User: The target is bacterial thioredoxin: MVHHDKGIAEVTGSDFDQVVLASKVPVLVDFWAEWCGPCRMVHPILEQIAGKYEGKVLVAKVDVDGSGNHQLAKKYGVRSIPALFLIKDGQVVDEWVGYDDNMGETLAAAIEKAIAEK

The starting binder is a nanobody, numbered sequentially along its chain: QVQLQESGGGLVQAGGSLRLSCAGSGRLSSFFVVAWFRQAPGKEREFVSSIEMGSGSTVYRDSVKGRFTIARDNAANAVYLQMNSLKPEDTAVYYCAAVEPGSFDPYWGQGTQVTVSS

In silico complex, binder last:
Amino acid sequence: MVHHDKGIAEVTGSDFDQVVLASKVPVLVDFWAEWCGPCRMVHPILEQIAGKYEGKVLVAKVDVDGSGNHQLAKKYGVRSIPALFLIKDGQVVDEWVGYDDNMGETLAAAIEKAIAEK
Amino acid sequence: QVQLQESGGGLVQAGGSLRLSCAGSGRLSSFFVVAWFRQAPGKEREFVSSIEMGSGSTVYRDSVKGRFTIARDNAANAVYLQMNSLKPEDTAVYYCAAVEPGSFDPYWGQGTQVTVSS
Repeated sequence: MVHHDKGIAEVTGSDFDQVVLASKVPVLVDFWAEWCGPCRMVHPILEQIAGKYEGKVLVAKVDVDGSGNHQLAKKYGVRSIPALFLIKDGQVVDEWVGYDDNMGETLAAAIEKAIAEK
Repeated sequence: QVQLQESGGGLVQAGGSLRLSCAGSGRLSSFFVVAWFRQAPGKEREFVSSIEMGSGSTVYRDSVKGRFTIARDNAANAVYLQMNSLKPEDTAVYYCAAVEPGSFDPYWGQGTQVTVSS
């Protein structure tokens, strides 16, 4: 069962394939942890994105401290957090590490491009 | 290889207090974050609190805010978790974890049992 928090799907290693890789829309995935200050700055931006692109993009977060989620993060080459991936048709099409003040615009632009490409 | 050791656990009646200590074989101040996690029987390990070793910035799980205080003492090479107003639901093995700069893969201590009886 996938839980949503303010429009953001809480995803684990056990449901990642079905929720993210099999998604019919692009998925923005955020690898985070509760101890990560910059990760908390990213979450409001993701909430705004989830609202703006409802039905066109799935926004998902993976808590790296969750059971089985450490291996998922390592599979995607995550070395530090926050780490974000835009996945379309099961393939990573963009990635970002860290927080910056322009992140909302950067992510929105990448999402618009991914939605437009067929 | 850094070794972390927790101490200060024990049996306490509801409403009571305990102070946990985390000590390291190396300088704790060189880590990015030192954090406390806990795990109750049959449950997954969960985040409790963290402190950024450079800035002193703290994070708390919502259910412990106002009751627990994390603090660092660089001179003593220790991080403490002061636990006040303890409840039976705080019963768990408490783990210290330390995260190096540019990592998400913590070093873990062996844990200390906290038991809160009603």

Advisor: Every structure and binding effect described here is computed rather than measured.

User: Would the E100P variant bind the target less well than the starting design?

Advisor: No, it is predicted to bind better. Binder position 100, in CDR3, makes no lasting target contact as either glutamate or proline, so contacts don't explain the gain. Proline may stiffen the loop in a useful shape. This variant becomes the template, the best design so far, on which further swaps are made.

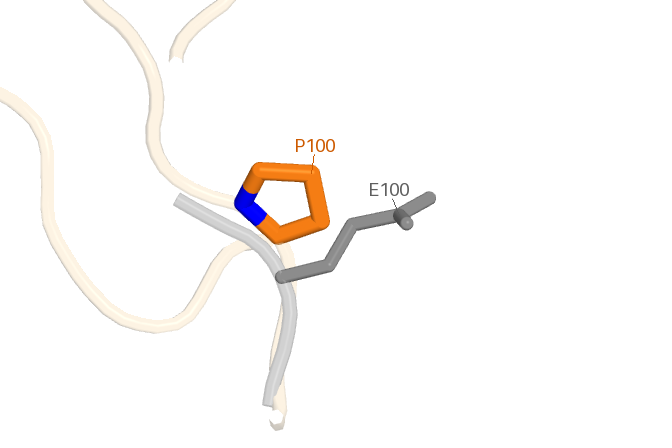
Close-up of E100P, with no target residue near enough to draw; close-ups show old side chains in gray, new ones in orange and target residues in blue. The close-ups each come from a single predicted structure, whose polar contacts are dashed; the text counts only contacts that most of the models share.

User: S50E in CDR2: good idea or bad idea for binding?

Advisor: Bad idea; predicted binding drops sharply. The binder's small S50 rests against target W35, and with glutamate the binder cannot be placed reliably. A longer, charged side chain probably fits poorly beside that tryptophan.

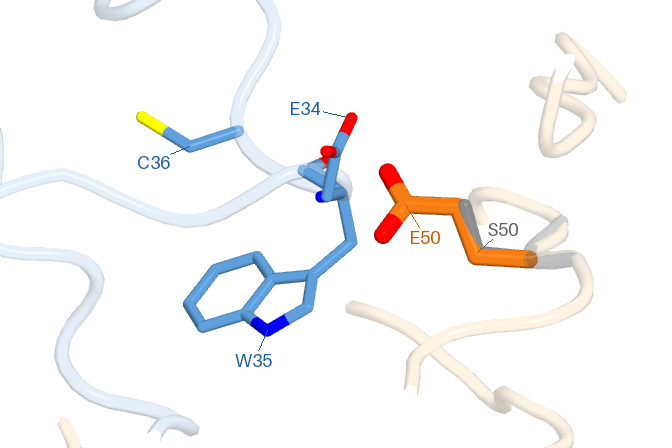
S50E, overlaid on the template's pose, with target E34, W35 and C36.

User: Determine whether D105L retains, exceeds or falls short of the template's binding.

Advisor: It falls short in the prediction. The binder's D105, in CDR3, lies against target H70, hydrogen-bonds to it and forms a salt bridge with target K74, both in a helix. Leucine can make neither polar interaction, which may be why the binding arrangement becomes uncertain.

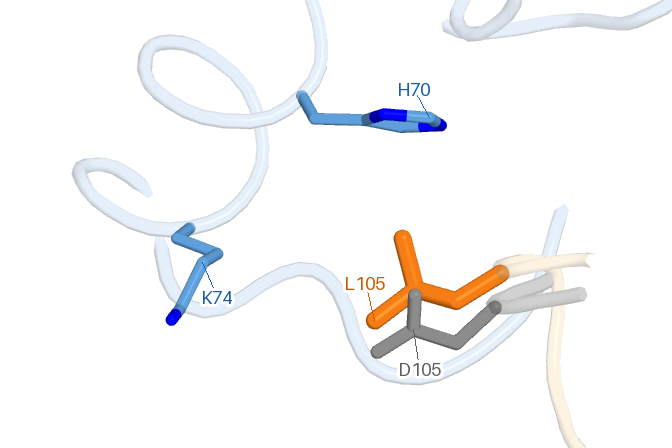
D105L with target H70 and K74.

User: Is the D105A variant going to bind the target worse?

Advisor: Yes, far worse, by the prediction. Alanine removes the carboxylate that engages target H70 and K74, and no dependable bound structure emerges. Since a small side chain also loses, leucine's bulk is unlikely to be the whole problem there.

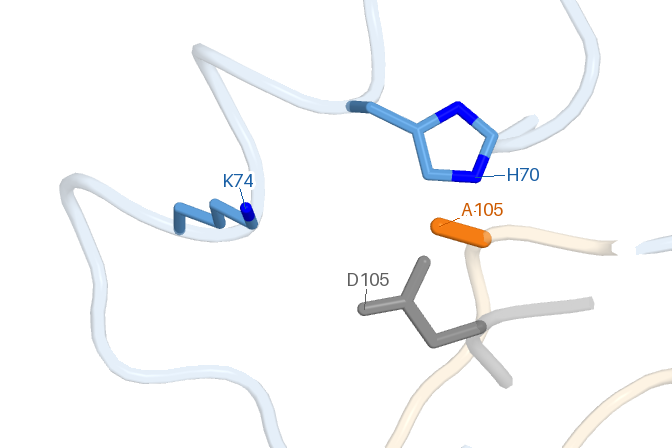
D105A with target H70 and K74.

User: Predict the consequence of S103R plus F104L, both in CDR3, for target engagement.

Advisor: Probably much weaker engagement. The binder's S103 only grazes target W35 and R79, but its F104 nestles among target W35, V64, H70, A73, V78, R79 and I81. The variant has no clear placement. Leucine may underfill that largely hydrophobic pocket, and arginine may repel R79, but the two effects cannot be separated.

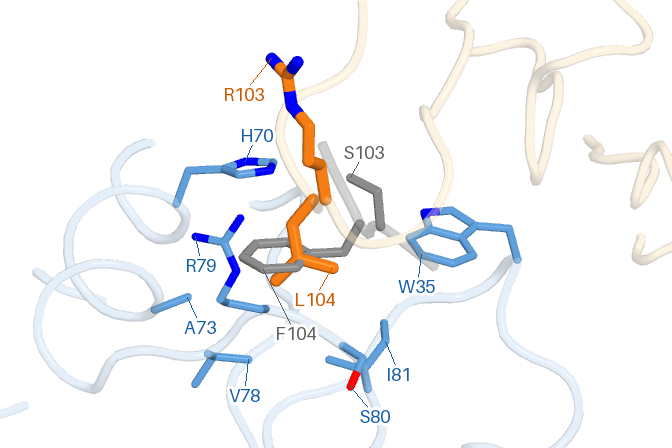
S103R and F104L with target W35, H70, A73, V78, R79, S80 and I81.

User: Would S103F alone bind less well than the template?

Advisor: Yes, it is predicted to bind far less well. Serine's light contact with target W35 and R79 gives way to an unresolved binding arrangement. An aromatic ring may be too bulky here, or may disturb the loop that presents the binder's F104.

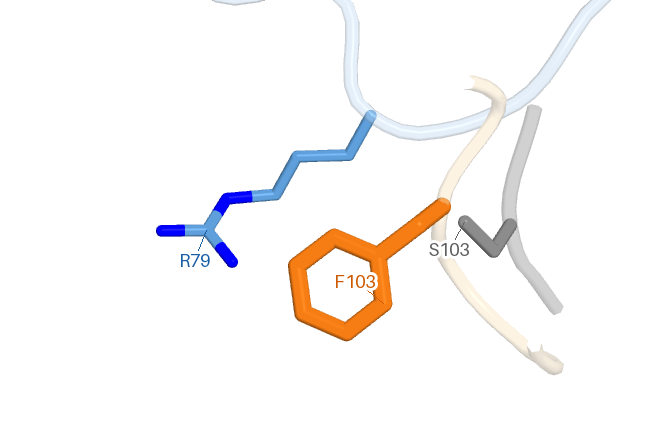
S103F with target R79.

User: G102D with S103N: good idea or bad idea?

Advisor: Bad idea; computed affinity falls. In the template's CDR3, G102 brushes target R79 and S80, while S103 brushes W35 and R79. Both new residues merely skim R79, so the aspartate gains no salt bridge, and the binder's F104 loses contact with target I81. The loop may shift, though either swap could be responsible.

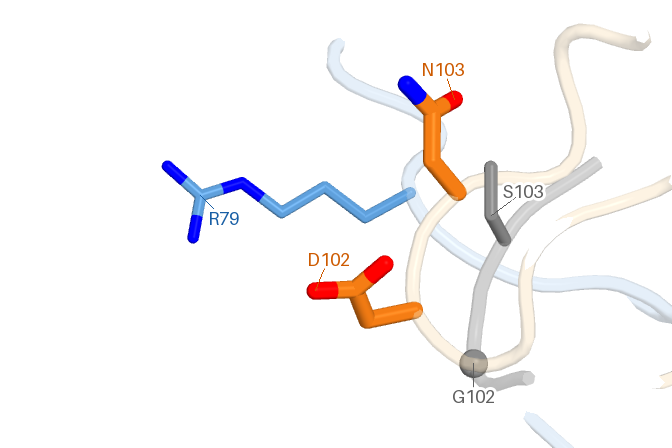
G102D and S103N with target R79.

User: Determine whether G102L plus F104W retains, exceeds or falls short of the template's binding.

Advisor: It falls far short in the model, with no trustworthy placement on the target. Tryptophan could be too large for the pocket that the binder's F104 fills between target W35 and H70. However, leucine simultaneously replaces the glycine near target R79 and S80, so tryptophan cannot be singled out.

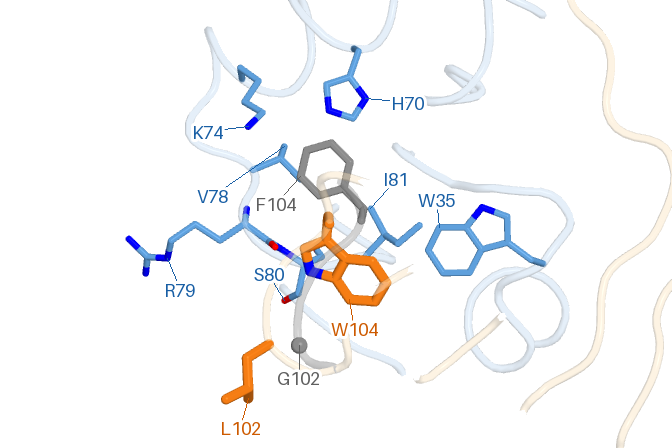
G102L and F104W, overlaid on the template's pose, with target W35, H70, K74, V78, R79, S80 and I81.

User: Is G102L by itself going to bind worse?

Advisor: Yes, much worse, as modelled, and the binder's position is again uncertain. Glycine's faint contacts explain little, but a branched hydrophobic side chain may suit neither this loop nor the polar target R79 and S80. Because this swap is enough for a large loss, the previous pair says little about F104W.

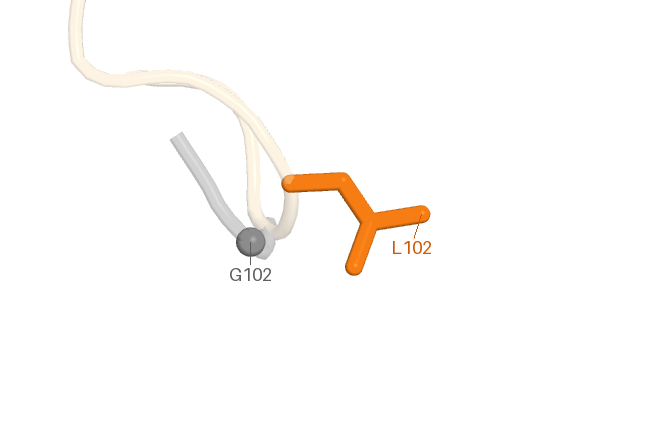
G102L, overlaid on the template's pose, with no target residue near enough to draw.

User: Predict the consequence of S103Q plus D105Y for target engagement.

Advisor: Probably far weaker engagement. No reliable complex is predicted. Tyrosine lacks the charge that pairs the binder's D105 with target K74, while glutamine lengthens the side chain near target R79. Either could hurt, and both positions have already proved sensitive in the predictions.

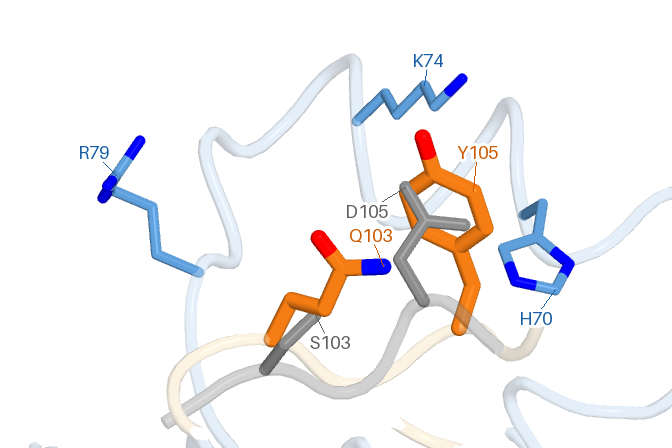
S103Q and D105Y with target H70, K74 and R79.

User: Would the D105F variant bind less well than the template?

Advisor: Yes, predicted binding is weaker. The new ring still leans on target H70, but the hydrogen bond to it and the salt bridge with K74 are gone. The binder's F104 also trades its contact with target H70 for one with S80. Nonpolar contact apparently cannot replace what aspartate provides.

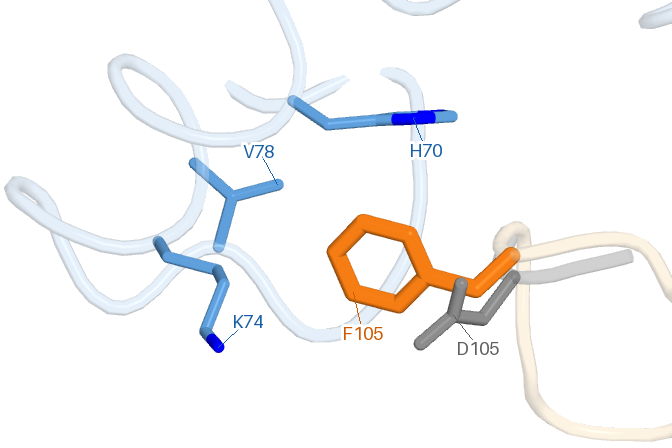
D105F with target H70, K74 and V78.

User: F32R in CDR1 with V99F in CDR3: good idea or bad idea?

Advisor: Bad idea; expected binding drops steeply. The binder's F32 and V99 both sit against target W35, and the variant finds no convincing way to dock. Phenylalanine at 99 may crowd the tryptophan, or arginine may be poorly accommodated at 32; the pair doesn't reveal which.

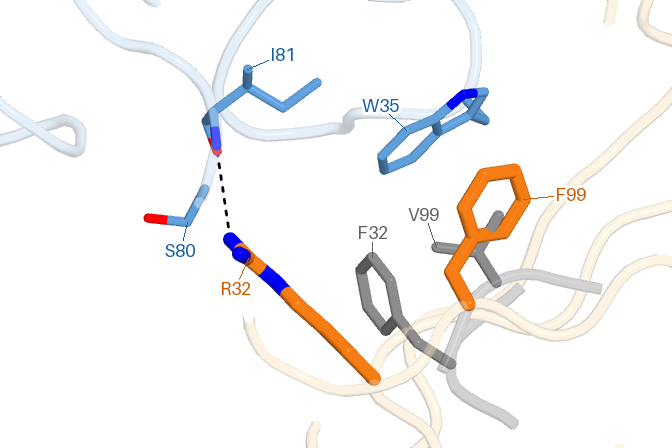
F32R and V99F with target W35, S80 and I81.

User: Determine whether D105P retains, exceeds or falls short of the template's binding.

Advisor: It is predicted to fall far short, and the bound arrangement is unclear. Proline cannot reproduce aspartate's bonds to target H70 and K74. It also constrains the backbone immediately after the binder's F104, which may add to the damage.

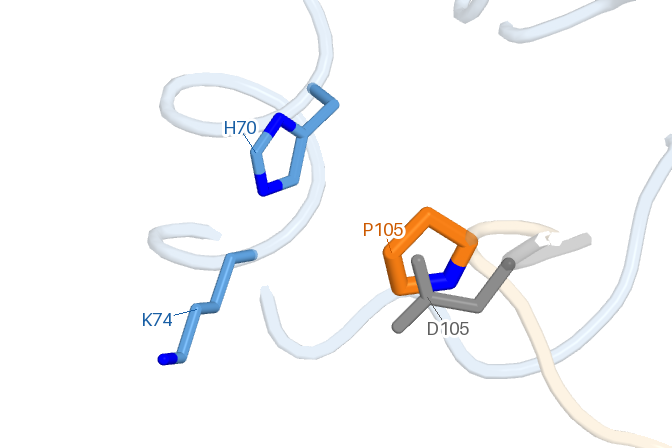
D105P with target H70 and K74.

User: Is the F32N variant going to bind the target worse?

Advisor: No, better, according to the prediction. The binder's F32 lies against target W35, whereas asparagine makes no persistent target contact. Losing a contact doesn't explain the gain, though a smaller polar residue might let the neighboring loops settle more comfortably. F32N joins E100P in the template.

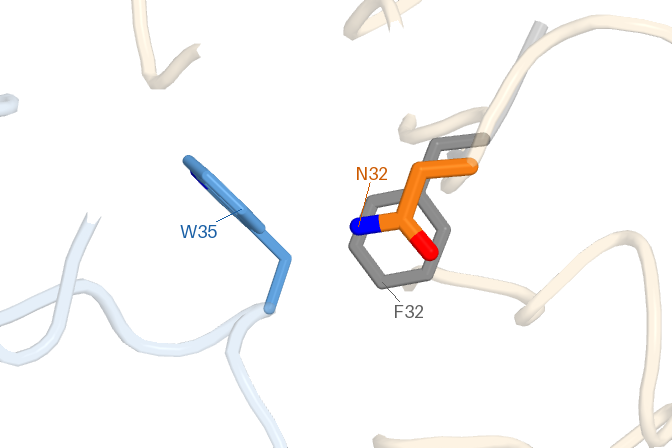
F32N with target W35.

User: Predict the consequence of V99I plus P106K, both in CDR3, for target engagement.

Advisor: Probably stronger engagement. Isoleucine keeps valine's contact with target W35 while adding a little hydrophobic bulk. The binder's P106 hardly reaches target H70, but K106 forms a salt bridge with target D65.

Elsewhere, the binder's S50 gains a hydrogen bond to the backbone of target W35, and the backbones of binder S103 and target R79 become hydrogen-bonded. The binder's framework F37 loses contact with target D65, and its F104 with target R79 and I81. The new polar bonds plausibly outweigh these losses, although neither swap can take sole credit. Both enter the template.

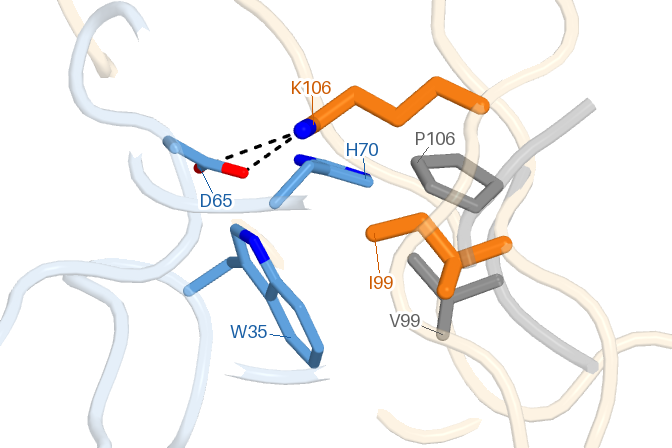
V99I and P106K with target W35, D65 and H70.

User: Would the S103K variant bind less well than this template?

Advisor: Yes, less well in the model. The backbone hydrogen bond between binder S103 and target R79 disappears, leaving lysine in only glancing contact, although the binder's F104 regains target I81. A long, positive side chain beside an arginine may displace the loop. Serine stays.

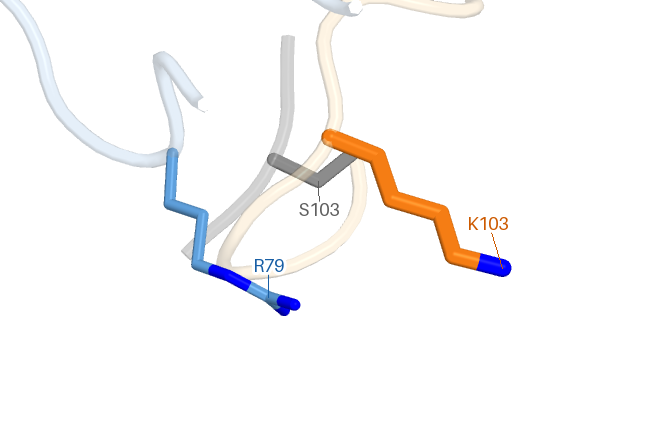
S103K with target R79.

User: E52Y in CDR2 with G102N in CDR3: good idea or bad idea?

Advisor: Good idea; predicted affinity rises. The binder's E52 only skirts target G37 and P38 at the start of a helix, whereas Y52 hydrogen-bonds to the backbone of G37. Likewise, N102 turns glycine's faint contact with target R79 and S80 into a hydrogen bond with S80. Neutral polar groups seem to suit both sites, though their separate contributions are unknown. Both swaps are kept.

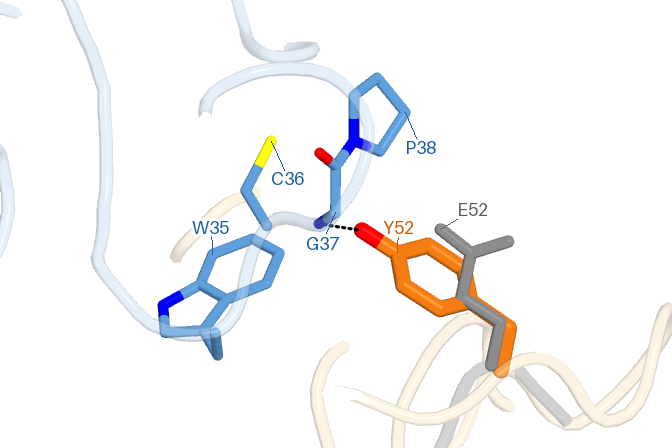
E52Y with target W35, C36, G37 and P38.

User: Which design is best overall, and what does this target want from a binder?

Advisor: That last variant, carrying F32N, E52Y, V99I, E100P, G102N and P106K. It is predicted to bind far better than the starting design, and its interface is modelled with confidence.

Its sequence is: QVQLQESGGGLVQAGGSLRLSCAGSGRLSSFNVVAWFRQAPGKEREFVSSIYMGSGSTVYRDSVKGRFTIARDNAANAVYLQMNSLKPEDTAVYYCAAIPPNSFDKYWGQGTQVTVSS

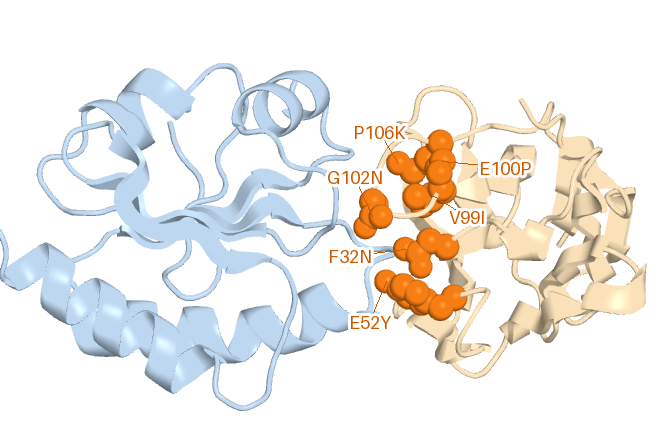
The whole final complex, with the target pale blue, the binder pale orange and side chains that differ from the start as orange spheres.

The predictions favor a snug, mostly hydrophobic surround for target W35, supplied by the binder's V33, F47, I99 and F104 together with a small serine at 50. F104 also reaches target V64, H70, A73, K74 and V78, making it a likely anchor, though it is never swapped alone. At the edges, binder F47 meets target E34 and binder V59 meets target R40.

Around that core, they favor well-matched polar partners. Aspartate at binder position 105 engages target H70 and K74, and outperforms every replacement tried. Serine at 103 allows a backbone bond to target R79. Binder K106 pairs with target D65, Y52 with the backbone of G37, and N102 with S80, although each arrives alongside another swap. Binder P100 and N32 help without steady target contact.

The modelled results argue against glutamate at binder position 50, leucine at 102, bulky or positive side chains at 103, and giving up the negative charge at 105.